How does a binder grip a surface where acids and bases sit side by side? This site on a 23S rRNA methyltransferase from Pseudomonadota is largely polar, and much of it lies in loops. A binder has to make up for the water it displaces from those polar groups while keeping like charges apart.

The target sequence is: MSKGYSCVGLFNPKTPENVGSVMRAAGCYGVNSVYYTGTRYDLAKQFCTDTKNVHRDIPLIGVEDLKAVLPHGCVPVAVELTDDAKPLPDYKHPPRAFYIFGPEDGSLKKEITEFCRETIYVPTQGCMNLAAAVNVILYDRMAKGENFSNHK

The starting binder, a nanobody (VHH), is: EVQLVESGGGVVQPGGSLRLSCAASGFTFKGYSMSWVRQAPGKGPEWVSSIGSKGGYTLYADSVKGRFTISRDNSKNTLYLQMNSLRPEDTALYYCAKEHYGGDELDYSSQGTLVTVSS

Here is the predicted structure of the unmutated complex.
């Protein structure tokens, strides 16, 4: 049975709790890997008392540049509310996707959004927590994922 | 309604160059990925190249990699294809297309621009 491929990029995430929640979502939806940039998570996790993570099956990899780790054949997709972002309900997920999310307290850099094929957002009435946004994107991908192979 | 108007085609010798343009209207050009597709006489459509909405994401068919360069100017609502080192097998009617974002649906101009590479 043909399968899609997905991975998640977190641009400069801040808190271990949010990253942990992202990793739980990644495990639930079959994400292949999670990447992050910046030093804030690395510094903050030193003071975290939770030493056991039940979702260690999914790689969580610190990198210097999310653009440099785009897996072969993946479509980079920015998730952020911008003037030209498209709403998730109408979005058709690529069979191989690299979803890139901004930090809890800021936006993706322009160079990241320009690297992406498109930008999408979750239409809601208020601000959505990082891990909540990841869950919504990944659930929507799963719910829509019937026909991900080459089109006949 | 979406309108895409191609120009810049013509007759060129092998090894030559051409630059195709596609003027877009009827939609928010900067919000969409764009593609070039070509159709040689008696053959089906062949995808050539795609570019992301902001211009930083580019893909090429293996047959044109290193010879063709896709680009866009979002301030002019214009898509470009620079074609270098042209070969007889590049002879085709070239269309630009708006991609449905995240999807594989394409909107074509009915006209296209003809490129003929003749020895």
């Amino acid at each position: 049975m043909s399968k899609g491929y997905s991975c998640v990029g977190l641009f400069n995430p801040k808190t271990p709790e949010n990253v942990g929640s992202v990793m739980r979502a990644a495990g639930c939806y079959g994400v292949n890997s999670v990447y992050y940039t910046g030093t804030r998570y690395d510094l903050a996790k030193q003071f975290c008392t939770d030493t056991k993570n039940v979702h260690r099956d999914i790689p969580l990899i610190g990198v210097e540049d999310l653009k440099a780790v785009l897996p072969h054949g993946c479509v980079p997709v920015a998730v952020e509310l911008t003037d030209d972002a498209k709403p998730l309900p109408d979005y058709k997920h690529p069979p191989r996707a690299f979803y890139i999310f901004g930090p809890e307290d800021g936006s993706l850099k322009k160079e990241i959004t320009e690297f992406c094929r498109e930008t999408i957002y979750v239409p809601t009435q208020g601000c959505m927590n990082l891990a909540a946004a990841v869950n919504v994107i990944l659930y929507d991908r799963m719910a829509k994922g019937e026909n991900f192979s080459n089109h006949k | 309604e979406v309108q895409l108007v191609e120009s810049g085609g013509g007759v060129v010798q092998p090894g030559g160059s051409l630059r195709l343009s596609c003027a877009a209207s009827g939609f928010t050009f900067k919000g969409y990925s764009m593609s070039w597709v070509r159709q040689a006489p008696g053959k089906g459509p062949e995808w050539v190249s795609s570019i992301g909405s902001k211009g930083g994401y580019t893909l090429y068919a293996d047959s044109v990699k290193g010879r063709f360069t896709i680009s866009r100017d979002n301030s002019k609502n214009t898509l470009y294809l620079q074609m270098n080192s042209l070969r007889p097998e590049d002879t085709a009617l070239y269309y630009c297309a708006k991609e449905h974002y995240g999807g594989d649906e394409l909107d074509y101009s009915s006209q296209g621009t003809l490129v003929t590479v003749s020895s």

All structures and outcomes here come from computation, and none from measurement. Residues are numbered sequentially along each chain, without an antibody numbering scheme. Each mutant of the binder is compared with the current lead, initially the starting design.

## Valine at 54

If the binder carried Lys54→Val, would its predicted binding get stronger? No, it would weaken instead. Lys54 forms a salt bridge with target Asp84 and rests against target Glu114. With valine, no reliable bound arrangement emerges, plausibly because a short, uncharged side chain cannot replace that bridge. Lys54 stays.

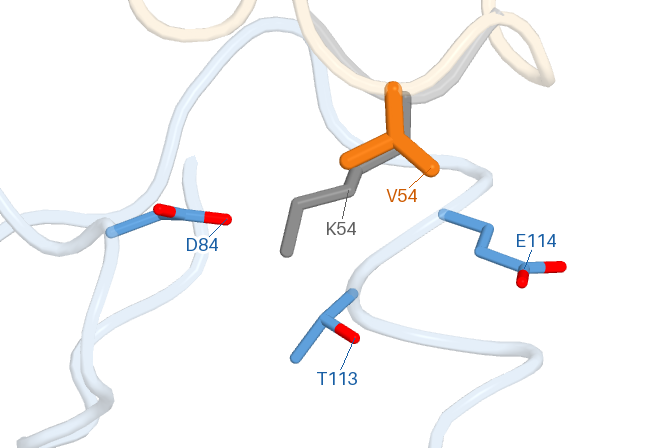
Lys54→Val is shown with target Asp84, Thr113 and Glu114, with the old side chain gray, the new one orange and target residues blue. These views use one predicted model apiece and draw its polar contacts as dashes; some don't hold up in repeat predictions, and the text doesn't count them.

## Lysine at 56

Would swapping the current lead for the Gly56→Lys mutant improve our hit? No, a setback is predicted. Gly56 shares a backbone-to-backbone hydrogen bond with target Glu114, whereas the mutant cannot be placed with confidence. So close an approach may leave little room for a side chain.

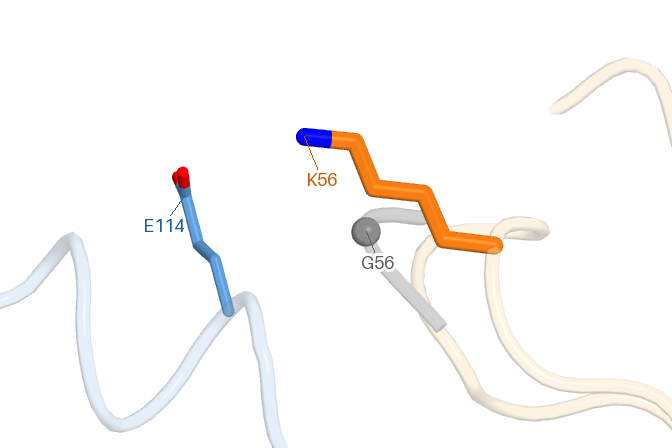
Gly56→Lys is shown with target Glu114.

## Asparagine at 56

Does Gly56→Asn favour binding or disfavour it? The prediction disfavours it. Glycine's bond to target Glu114 gives way to an uncertain complex. Asparagine can often adopt glycine-like backbone angles, so its bulk may be the difficulty.

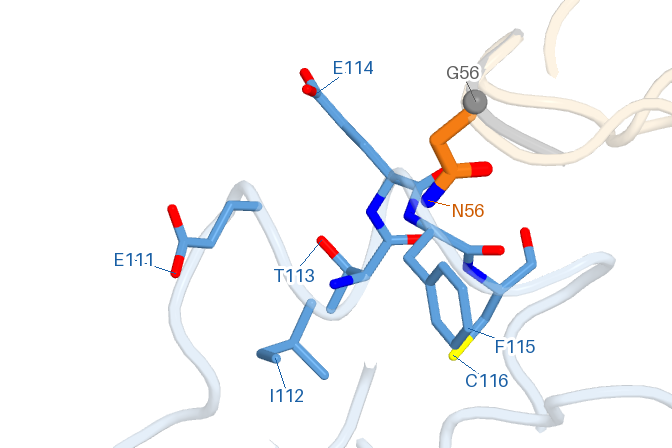
Gly56→Asn is laid onto the earlier pose, with target Glu111 through Cys116.

## Asparagine at 57

Would binding get stronger if the binder carried Tyr57→Asn? No, it is expected to weaken. Tyr57 lies against target Pro76 and Arg117, and the mutant has no dependable fit. A small amide probably cannot stand in for the ring's broad surface.

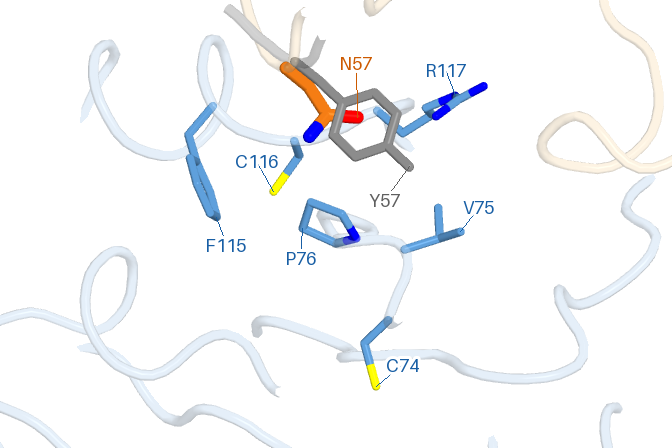
Tyr57→Asn is shown with target Pro76, Cys116 and Arg117.

## Arginine at 56

Would the Gly56→Arg mutant improve on the current lead? No, it is a computed setback. Arginine could in principle pair with target Glu114, whose backbone Gly56 bonds to, but no convincing complex forms. The position seems to need glycine's smallness or flexibility.

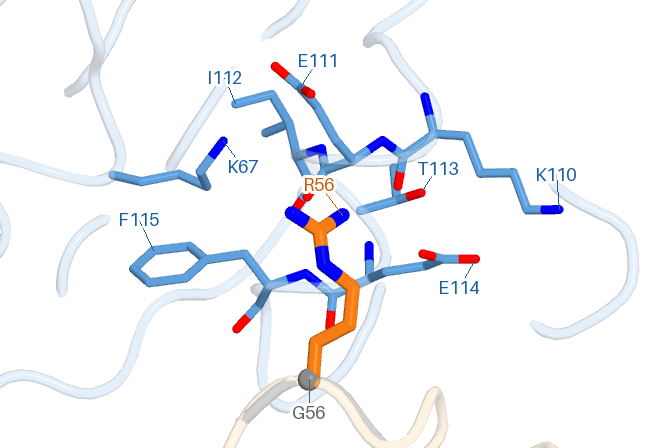
Gly56→Arg is laid onto the earlier pose, with target Glu111, Thr113 and Glu114.

## Leucine at 57

Does Tyr57→Leu favour binding or disfavour it? As modelled, it disfavours it. Tyrosine's contacts with target Pro76 and Arg117 give way to an unsettled placement. Hydrophobicity alone appears insufficient, and the flat ring may matter.

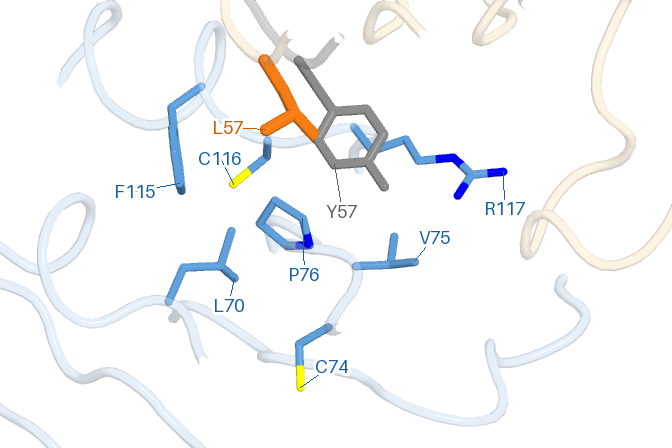
Tyr57→Leu is shown with target Val75, Pro76 and Arg117.

## Tyrosine at 52

If the binder carried Gly52→Tyr, would it bind more strongly? No, predicted binding weakens. Gly52 only grazes target Arg117, and with tyrosine the binder's position becomes uncertain. The ring may crowd the neighbouring backbone contacts.

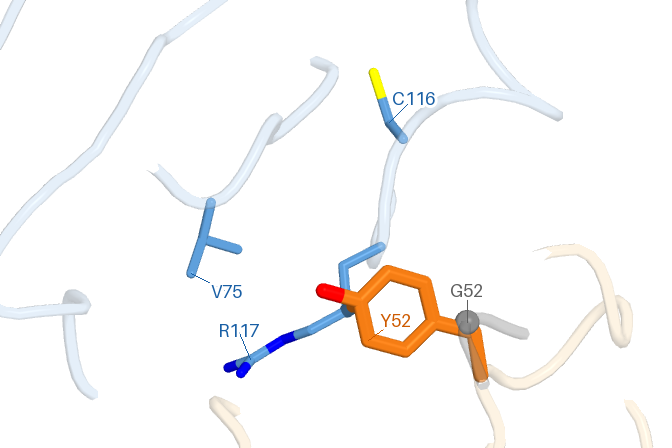
Gly52→Tyr is shown with target Val75, Cys116 and Arg117.

## Phenylalanine at 53

Would trading the current lead for the Ser53→Phe mutant help? No, it is modelled as a step back. Ser53 bonds backbone to backbone with target Arg117, but the mutant finds no trustworthy pose. Phenylalanine has the same backbone atoms, so its bulk may be what keeps the chains apart.

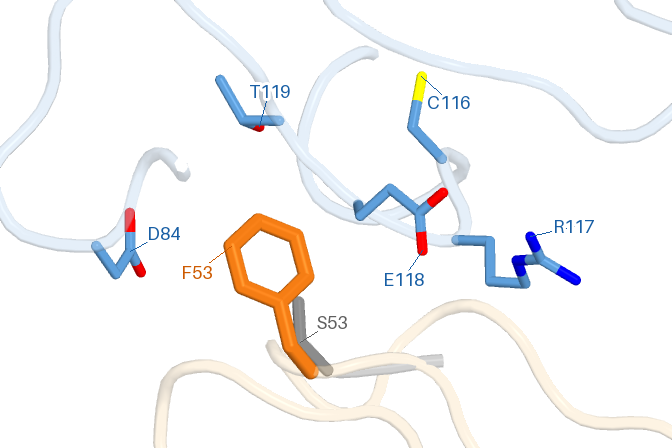
Ser53→Phe is shown with target Asp84, Arg117 and Thr119.

## Glutamine at 101

Does Tyr101→Gln favour predicted binding or disfavour it? Neither, it seems. Tyrosine leans on target Lys86, Asp90 and Tyr91, while glutamine only brushes target Asp90, Tyr91 and Lys92. Gains elsewhere may compensate: binder Ser33 settles against target Arg117, and binder Ser53 adds a hydrogen bond to that residue's backbone. The current lead keeps Tyr101.

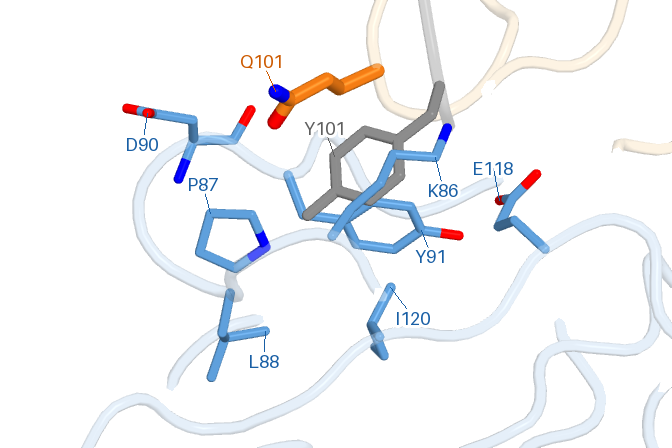
Tyr101→Gln is shown with target Lys86, Asp90 and Tyr91.

## Aspartate at 52

Would Gly52→Asp strengthen binding? No, it is predicted to weaken it. Glycine's faint contact with target Arg117 yields to a doubtful complex, despite the complementary charge. Since tyrosine also fares poorly here, limited space is a likely explanation.

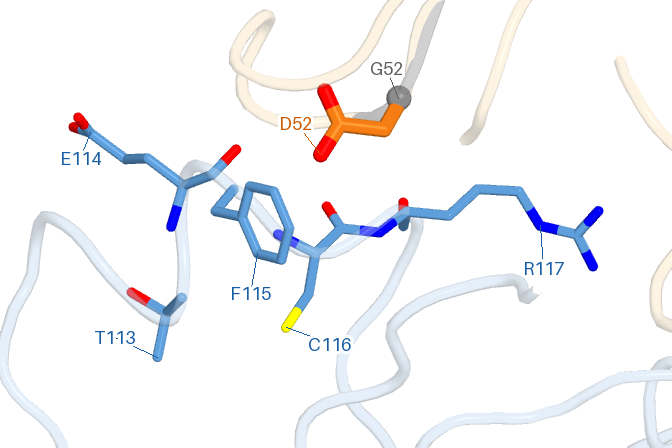
Gly52→Asp is laid onto the earlier pose, with target Glu114, Cys116 and Arg117.

## Serine at 31

Would swapping in the Gly31→Ser mutant improve our hit? Yes, an improvement is predicted, and it becomes the current lead. Both residues merely skim target Asp84 and Lys86. Elsewhere, binder Ser33 gains packing against target Arg117, and binder Ser53 a hydrogen bond to its backbone. Serine may steady the loop, though the same gains accompany Tyr101→Gln without a net benefit.

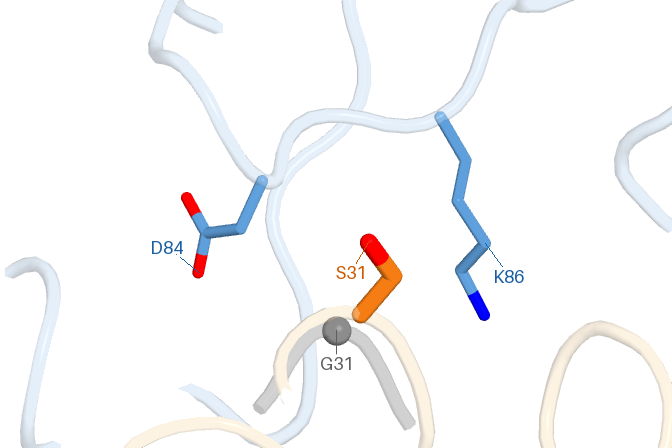
Gly31→Ser is shown with target Asp84 and Lys86.

## Alanine at 33

Does Ser33→Ala favour binding or disfavour it? The prediction favours it, and the edit joins the current lead. Both side chains sit against target Arg117, so the contacts do not explain the gain. Alanine may avoid the cost of burying a hydroxyl.

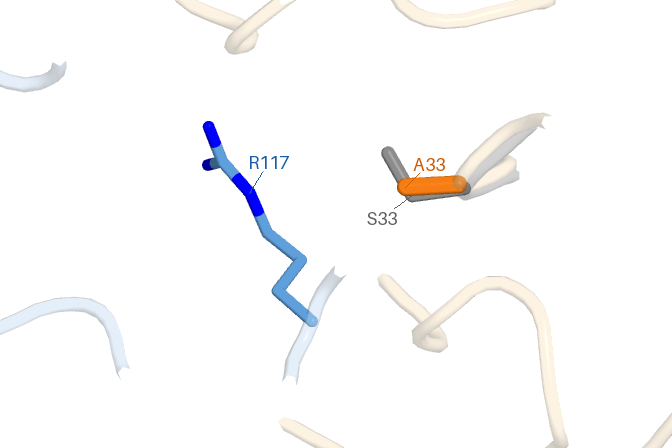
Ser33→Ala is shown with target Arg117.

## Glutamine at 57

If the binder carried Tyr57→Gln, would binding get stronger? No, computed binding weakens. Glutamine keeps contact with target Arg117 but loses target Pro76, and binder Gly56 loses its bond to target Glu114. New contacts from binder Ala33 to target Glu118 and from binder His100 to target Lys92 apparently do not compensate. Tyr57 stays.

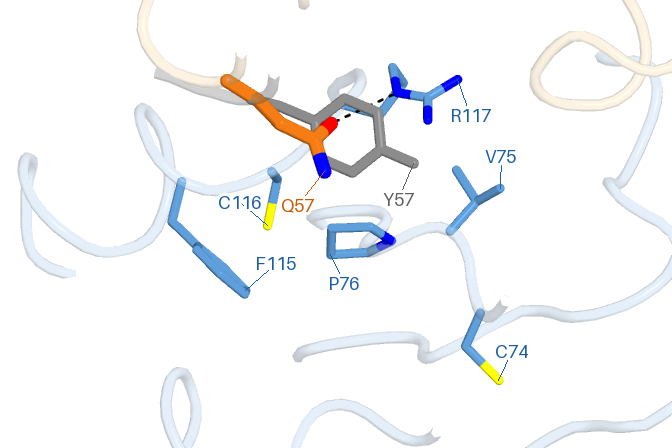
Tyr57→Gln is shown with target Pro76, Cys116 and Arg117.

## Arginine at 54

Would replacing the current lead with the Lys54→Arg mutant improve our hit? Yes, it is a modelled improvement and is carried forward. Arginine preserves the salt bridge to target Asp84 and the packing against target Thr113 and Glu114, and adds a hydrogen bond to Thr113. Binder Tyr57 also gains contact with target Cys116. Arginine's branched, charged tip probably serves two partners more easily than lysine's single amine.

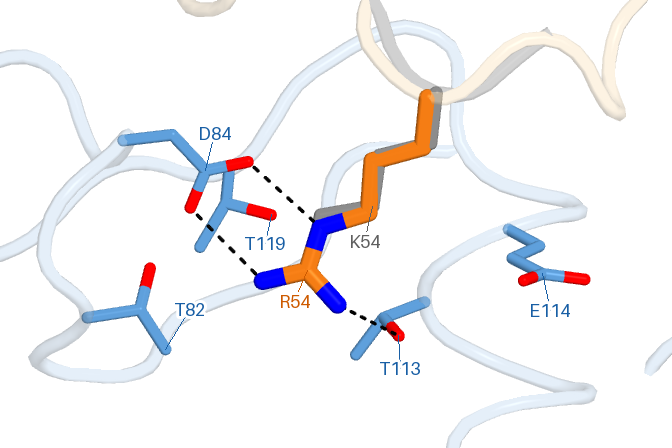
Lys54→Arg is shown with target Asp84, Thr113 and Glu114.

## Glutamate at 57

Does Tyr57→Glu favour binding or disfavour it? The prediction disfavours it heavily. Glutamate still touches target Pro76 and Arg117, adding a salt bridge to Arg117 and a hydrogen bond to its backbone. Binder Ser31 and Ala33 gain contacts too. However, packing against target Cys116 disappears, as do the backbone bonds from binder positions 56 and 57 to target Glu114. That backbone pairing seems worth more than the new charge pair, and the edit is dropped.

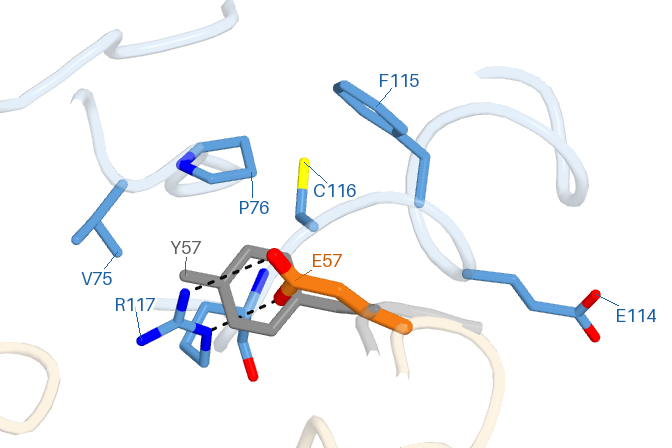
Tyr57→Glu is shown with target Pro76, Glu114 and Arg117.

## Threonine at 103

Would the binder hold on more strongly with Gly103→Thr? Yes, it is predicted to, and this mutant becomes the current lead. Glycine hardly reaches target Lys92, and threonine makes no lasting target contact. The contacts leave the gain unexplained, though a less flexible loop is one possibility.

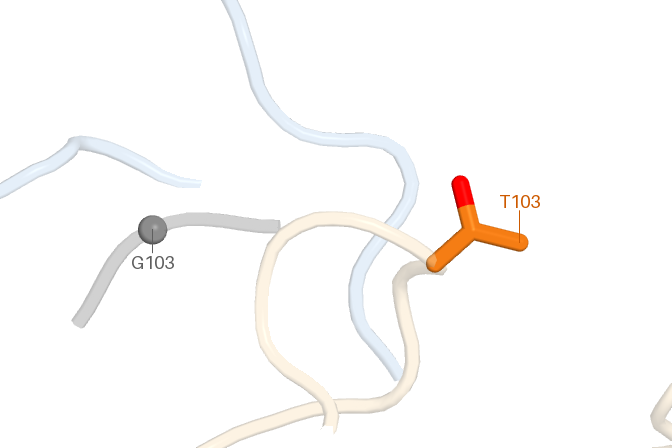
Gly103→Thr is shown with the old binder laid onto the new pose and no target residue close enough to draw.

## Lysine at 50

Would switching to the Ser50→Lys mutant improve our hit? No, a large setback is predicted. Serine has no persistent target contact, whereas lysine brings a positive charge near target Arg117. Repulsion is the likely cause, and Ser50 stays.

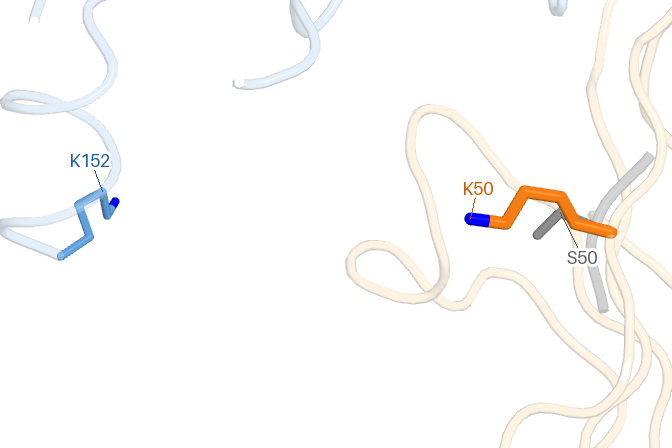
Ser50→Lys is shown with target Lys152.

## What does this target want from a binder?

The best design overall combines Gly31→Ser, Ser33→Ala, Lys54→Arg and Gly103→Thr. It ranks far above the start, with a confidently predicted interface.

Its sequence is: EVQLVESGGGVVQPGGSLRLSCAASGFTFKSYAMSWVRQAPGKGPEWVSSIGSRGGYTLYADSVKGRFTISRDNSKNTLYLQMNSLRPEDTALYYCAKEHYGTDELDYSSQGTLVTVSS

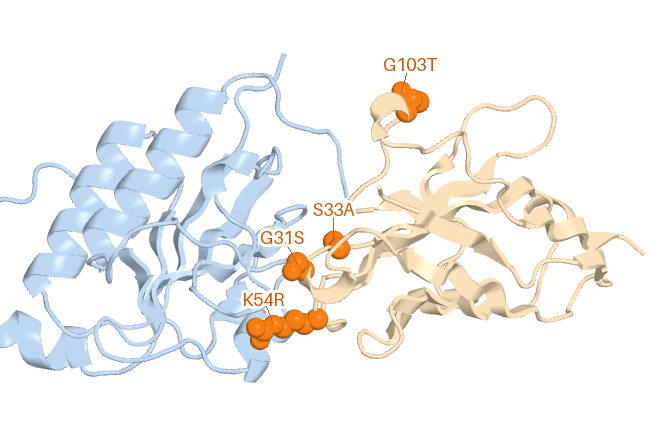
The final complex has the target in pale blue and the binder in pale orange, with side chains that differ from the start as orange spheres.

The predictions favour close backbone pairing, with binder Ser53 bonded to target Arg117 and binder Gly56 and Tyr57 bonded to target Glu114. Among the residues tried, the binder does best with glycine at 52 and 56, serine at 53, alanine at 33, and tyrosine at 57 lying across target Pro76, Cys116 and Arg117.

Complementary charges surround this core. Arginine is preferred at binder position 54, where it engages target Asp84 and Thr113. Binder Lys30 pairs with target Asp83, binder Glu99 pairs with target Lys86, and binder His100 hydrogen-bonds to target Arg117, although no mutant tests these three. Binder Ser31, which bonds to the backbone of target Asp84 in the final model, and binder Thr103 are both favoured over glycine. Position 101 accepts tyrosine or glutamine.

The predictions argue against added bulk at binder positions 52, 53 and 56, a short hydrophobic residue at 54, loss of the ring at 57, and a positive charge at 50. They also favour keeping the backbone bonds to target Glu114 over trading them for new side-chain contacts.